Side-chain variants of a nanobody against a Bacteroidia bacteriocin

The target is a bacteriocin from Bacteroidia: MNILKKSIAPITDKAWEEITDRTKQIMGTYLTARKFVDIEGPTGLEQGGISTGRLIVPENQSDDGVNYGIREMLPFIEIRKPFELDLWELDNIERGAKDVDLTPLEEAVKEVAFFEEKVIYEGFEPIKIKGMKQAAENPSVEIPKSTNAFLKELGKQIMQLCQNGVEGPYSLVISAAEWLELVKLSEGYPIQKQLTEILGGQLIINQSNKLSFLVSERGGDYELVQGQDITLGYDTHDTQNVKLYLTASFTFRVLSPEAVVVFESKRSD

The starting nanobody, numbered sequentially along its chain, is: QLQLVESGGGLVQAGGSMRLSCAASRNAEVRTMGWHRQAPGKQRELVAKIRRGYIKYADSVKGRFTISRDNTKNTVYLQMNSLKVEDTAVYYCAAVSRETLLFYWGQGTQVTVSS

All structures and binding outcomes here come from computed models of the complex, not from measurement.

The first step is Arg31Trp + Tyr54Ser. In CDR1, Arg31 hydrogen-bonds to the backbone of target Lys35, Phe36 and Val37, while Tyr54 in CDR2 rests on target Gly219. Following these mutations, the complex is predicted to be far less stable. The variant cannot be placed reliably, so contacts offer no explanation, and the starting design remains the current lead.

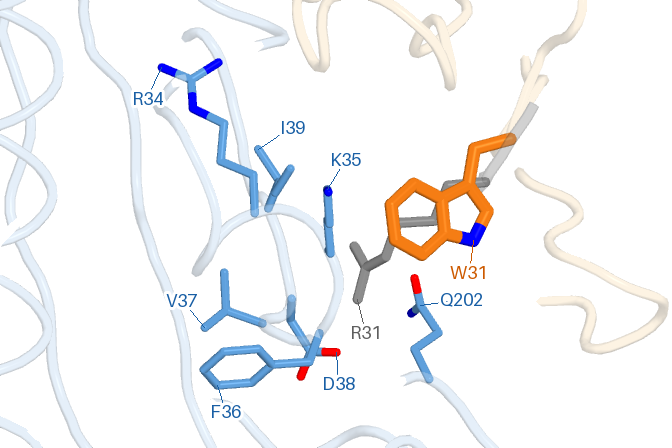
Arg31Trp, with the old side chain gray, the new one orange, and target residues including Lys35, Phe36 and Val37 blue. In every panel, a dashed line is a polar contact in that particular model; the discussion ignores those that don't recur across predictions.

Arg31Tyr + Arg98Lys replaces the same CDR1 arginine along with Arg98 in CDR3, which grazes target Gln202. Where these mutations are made, predicted affinity climbs sharply, and the variant becomes the current lead. Tyr31 lies against target Lys35 and Gln202 and hydrogen-bonds to the latter, while Lys98 makes no lasting contact. Binder Arg51 trades its links to target Asp38 and the Glu217 backbone for a Glu217 salt bridge and a hydrogen bond to the Lys35 backbone. The tyrosine and this rearrangement may explain the gain, though neither mutation is tested alone.

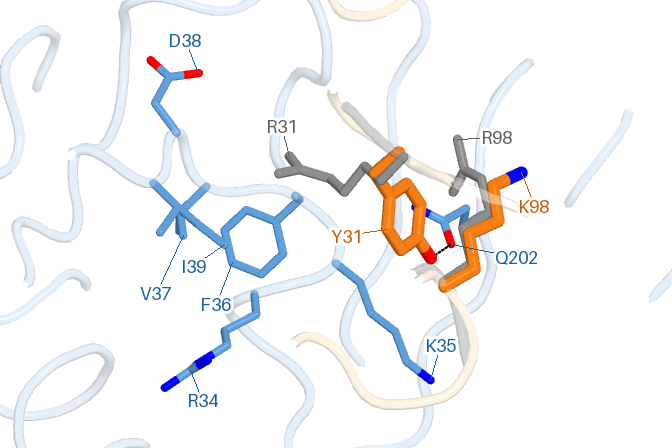
Arg31Tyr + Arg98Lys, with target Lys35, Phe36, Val37 and Gln202.

Glu99His alters a CDR3 residue that only brushes target Gly28. The variant is predicted to bind less tightly than the current lead and is dropped. Histidine makes the same marginal contact, so the contacts leave the loss unexplained.

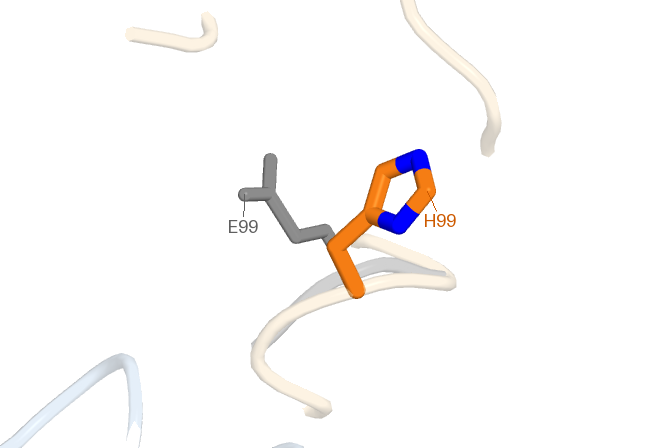
Glu99His, with no target residue near enough to draw.

Tyr54Asn removes a ring that now lies along target Arg218, Gly219 and Gly220. The mutation weakens predicted binding and is set aside. Asparagine hydrogen-bonds to the backbone of target Glu217 and Arg218, while binder Arg52 loses contact with target Pro169. Glycines leave the backbone exposed to a flat ring, and the new bonds probably do not repay the lost packing.

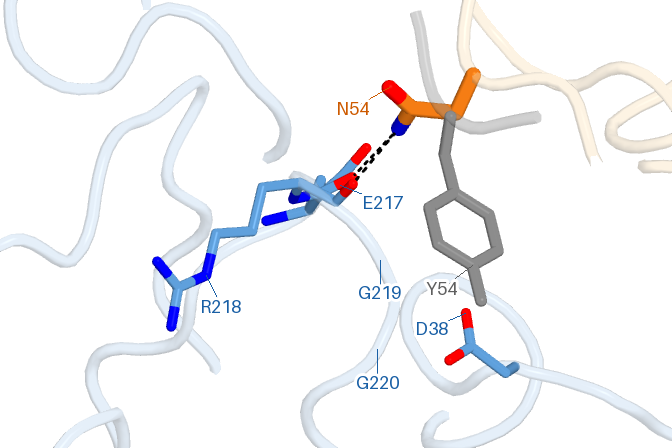
Tyr54Asn beside target Glu217, Arg218, Gly219 and Gly220.

Tyr54Ala + Glu99His cuts that ring back to a methyl group and again replaces the glutamate near target Gly28. Following this step, the modelled complex is much less stable, and the current lead stands. No dependable binding geometry emerges. Lost ring packing plausibly adds to the cost already seen for His99.

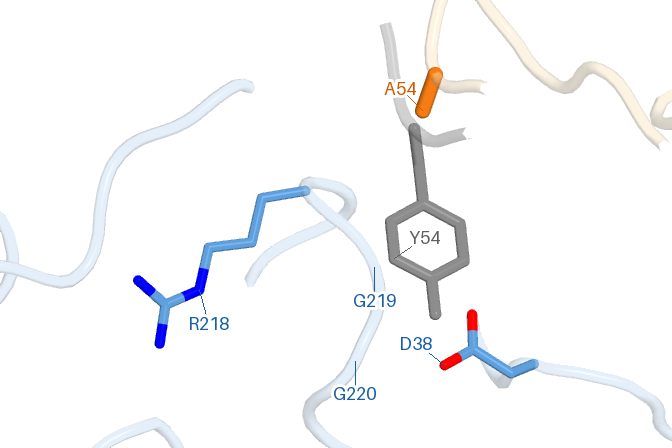
Tyr54Ala beside target Arg218, Gly219 and Gly220.

Arg52Leu changes a CDR2 residue that touches target Pro169 and forms a salt bridge with target Glu217. With leucine here, computed affinity rises, and the mutation is carried forward. Leu52 keeps the proline contact without the salt bridge. A compact nonpolar side chain may suit this spot, particularly as binder Arg51 already supplies a partner for the glutamate.

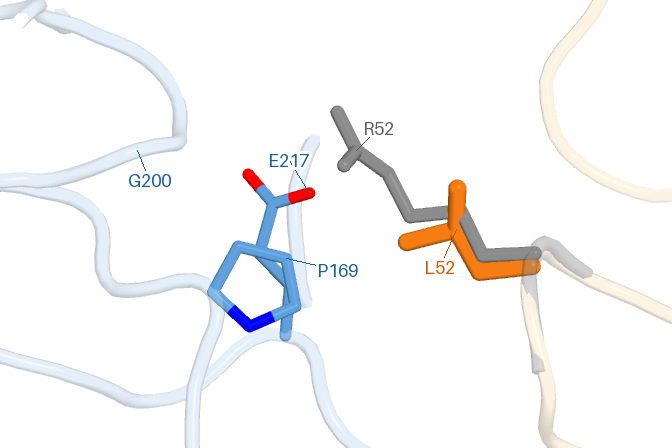
Arg52Leu with target Pro169, Gly200 and Glu217.

Tyr54Gln puts a flexible amide in place of the ring covering target Arg218 to Gly220. This variant is expected to bind far less tightly than the current lead and is not kept. Gln54 packs only against target Arg218. Binder Arg51 also shifts from target Lys35 and Glu217 toward Arg34, Val37 and Ile39, suggesting that the ring both covers the glycines and helps position CDR2.

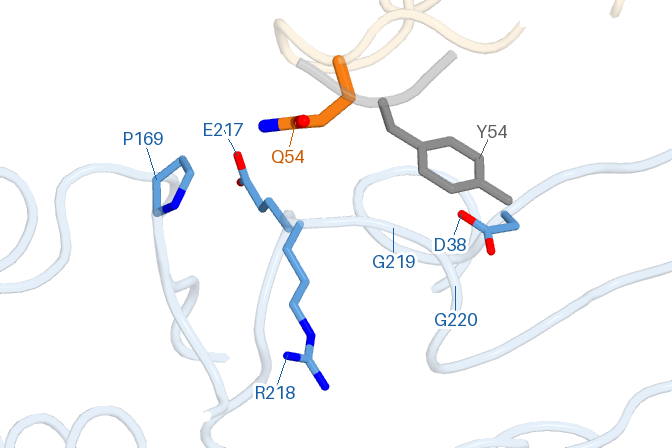
Tyr54Gln with target Asp38, Pro169 and Glu217 through Gly220.

Arg51Lys replaces the CDR2 arginine that links the target's Lys35 backbone and Glu217 side chain. The mutation greatly weakens modelled binding, so arginine stays. Lysine makes only a hydrogen bond to the backbone of target Val37. Charge alone seems insufficient, since arginine's broad guanidinium group can engage separate partners more readily than lysine's amine.

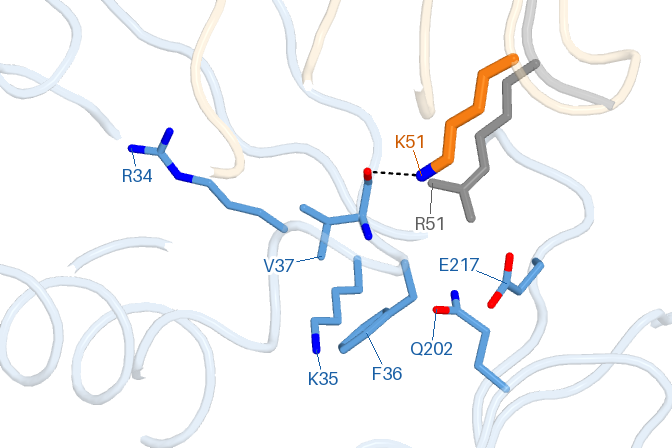
Arg51Lys with target Lys35, Val37 and Glu217.

Arg51Asn + Leu101Gln changes that arginine together with Leu101 in CDR3, which nestles against target Leu31, Arg34 and Lys35 and hydrogen-bonds to Arg34 through its own backbone. Following these mutations, the predicted complex is far less stable, and both are discarded. The variant has no trustworthy placement. Asparagine's short reach and glutamine's polarity could each contribute.

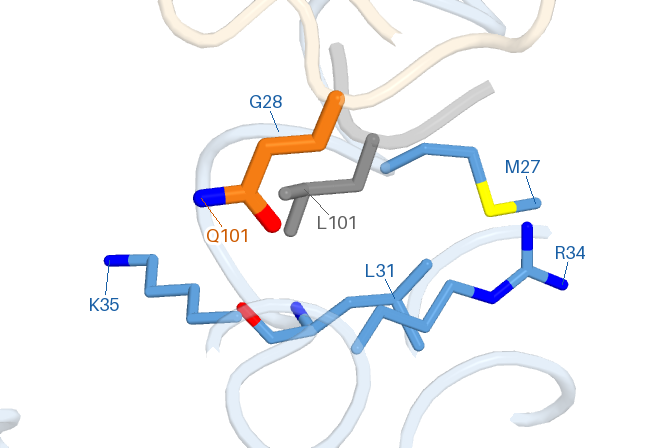
Leu101Gln, with the variant laid onto the earlier design's pose, near target Leu31, Arg34 and Lys35.

Tyr54Asn + Glu99Ser replaces the ring on the target's glycine-containing loop and the glutamate skimming target Gly28. Where this pair is introduced, predicted affinity falls steeply, leaving the current lead unchanged. The model is too uncertain to assign contacts. Asn54 is already unfavorable alone, but the serine's share is not isolated.

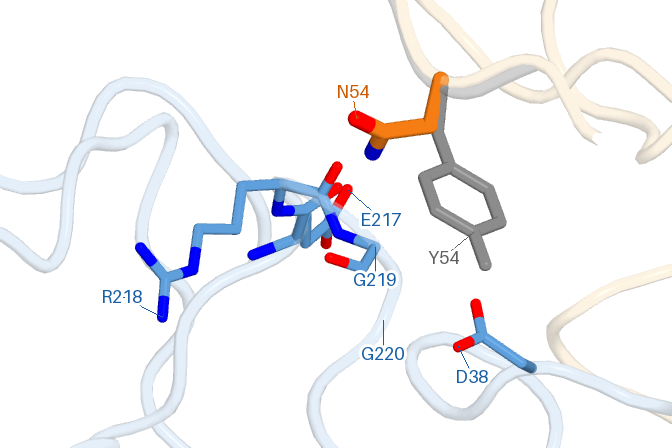
Tyr54Asn, with the variant laid onto the earlier design's pose, near target Glu217 through Gly220.

Thr100Ser + Phe103Trp alters CDR3, where Thr100 leans on target Lys24 and Phe103 on target Ile39. The variant is predicted to bind more tightly than the current lead and takes its place. Both contacts persist, and Trp103 also packs against target Pro42 and Asp229, hydrogen-bonding to Gln226 and, through its backbone, to Asp229. Binder Gln43 and Tyr104 gain packing against target Glu46 and Lys24, respectively. The indole's larger surface and NH donor offer a likely reason, although the serine may contribute.

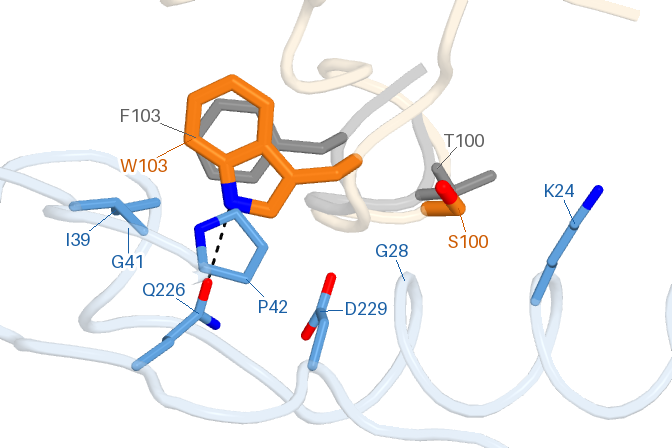
Thr100Ser + Phe103Trp with target Lys24, Ile39, Pro42, Gln226 and Asp229.

Tyr54Thr + Leu102Thr replaces the ring over target Gly219 and Gly220 and a CDR3 leucine touching target Lys24. The pair weakens computed binding and is not retained. Thr102 hydrogen-bonds to target Lys24 and contacts Met27, and binder Ser100 gains a backbone bond to target Gly28. However, Thr54 scarcely reaches target Arg218, binder Arg51 loses its salt bridge, and binder Lys56 and Val96 lose packing against target Glu40 and Ile39. These losses apparently outweigh the gains.

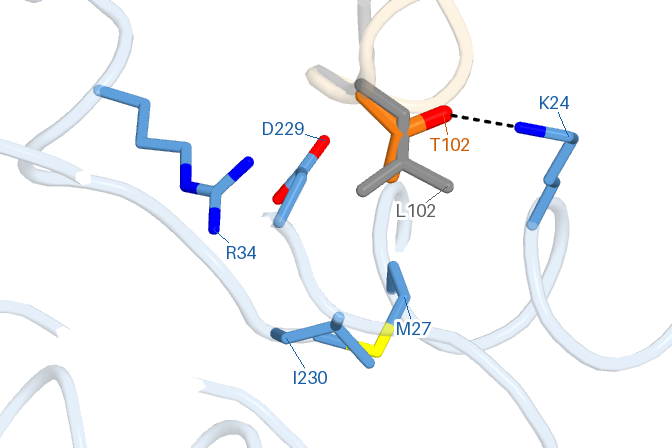
Leu102Thr with target Lys24, Met27 and Arg34.

Leu101Gln alone changes the side chain lodged against target Leu31, Arg34 and Lys35. Following this mutation, the modelled complex is much less stable, so leucine stays. Glutamine keeps the contacts and adds a hydrogen bond to the target's Leu31 backbone, so lost contacts are not the explanation. Burying an amide among nonpolar atoms may cost more in lost hydration than that bond returns.

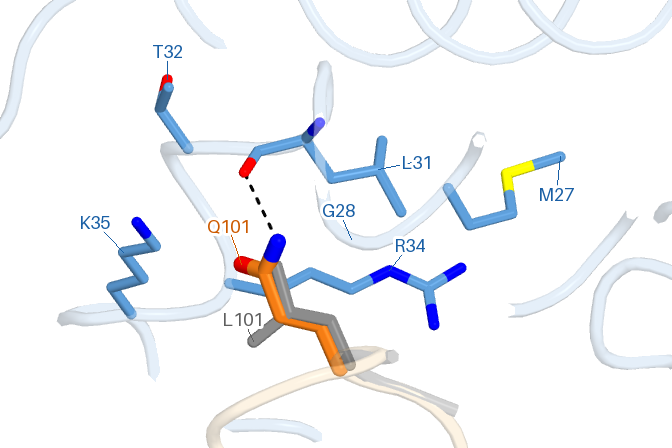
Leu101Gln with target Leu31, Thr32, Arg34 and Lys35.

Leu52Trp enlarges a CDR2 residue that now only lightly touches target Pro169 and Glu217. Where it is made, predicted affinity slips, and the current lead is kept. Tryptophan packs against both residues, so the contacts do not account for the decline. Its rigid bulk may be harder to accommodate.

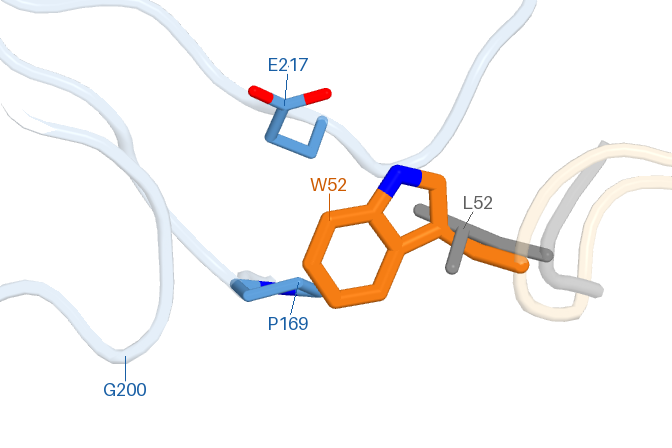
Leu52Trp with target Pro169, Gly200 and Glu217.

Val96Leu lengthens a CDR3 side chain resting on target Ile39. The variant is expected to bind about as tightly as the current lead, which keeps its valine. Leucine meets the same isoleucine, suggesting that either aliphatic residue serves.

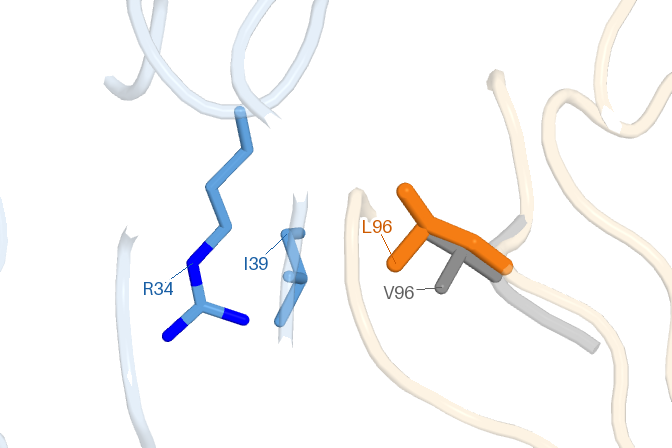
Val96Leu with target Arg34 and Ile39.

The best design overall carries Arg31Tyr + Arg52Leu + Arg98Lys + Thr100Ser + Phe103Trp. Its interface is modelled with confidence, and it is predicted to bind far better than the starting nanobody.

Its sequence is: QLQLVESGGGLVQAGGSMRLSCAASRNAEVYTMGWHRQAPGKQRELVAKIRLGYIKYADSVKGRFTISRDNTKNTVYLQMNSLKVEDTAVYYCAAVSKESLLWYWGQGTQVTVSS

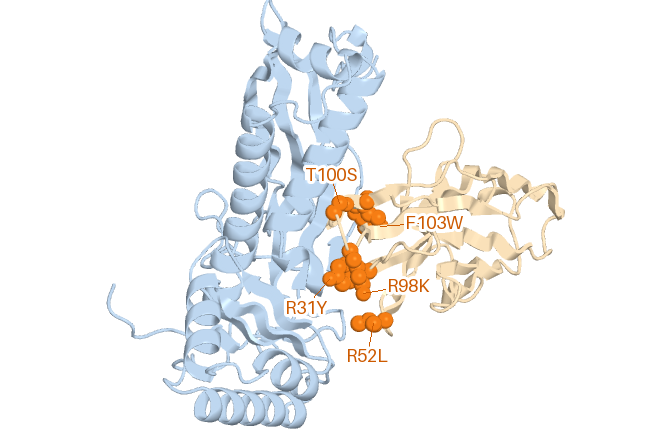
The whole final complex, with the target pale blue, the binder pale orange and side chains that differ from the start as orange spheres.

Against this target, the predictions favor aromatic side chains at several binder positions: Tyr54 over target Gly219 and Gly220, Tyr31 against target Lys35 and Gln202, and Trp103 across target Ile39, Pro42 and Asp229. The evidence for Tyr31 and Trp103 comes from paired mutations. They also favor binder Arg51 bridging target Lys35 and Glu217, nonpolar Leu101 against target Leu31, Arg34 and Lys35, and a moderately sized leucine at binder position 52. Binder Lys49 and Lys56 form salt bridges with target Glu40, though their importance is untested.

The predictions disfavor small or polar replacements for the binder's Tyr54, lysine at 51, tryptophan at 52, histidine at 99 and glutamine at 101. In these models, an added hydrogen bond does not make up for replacing a well-seated ring or leucine.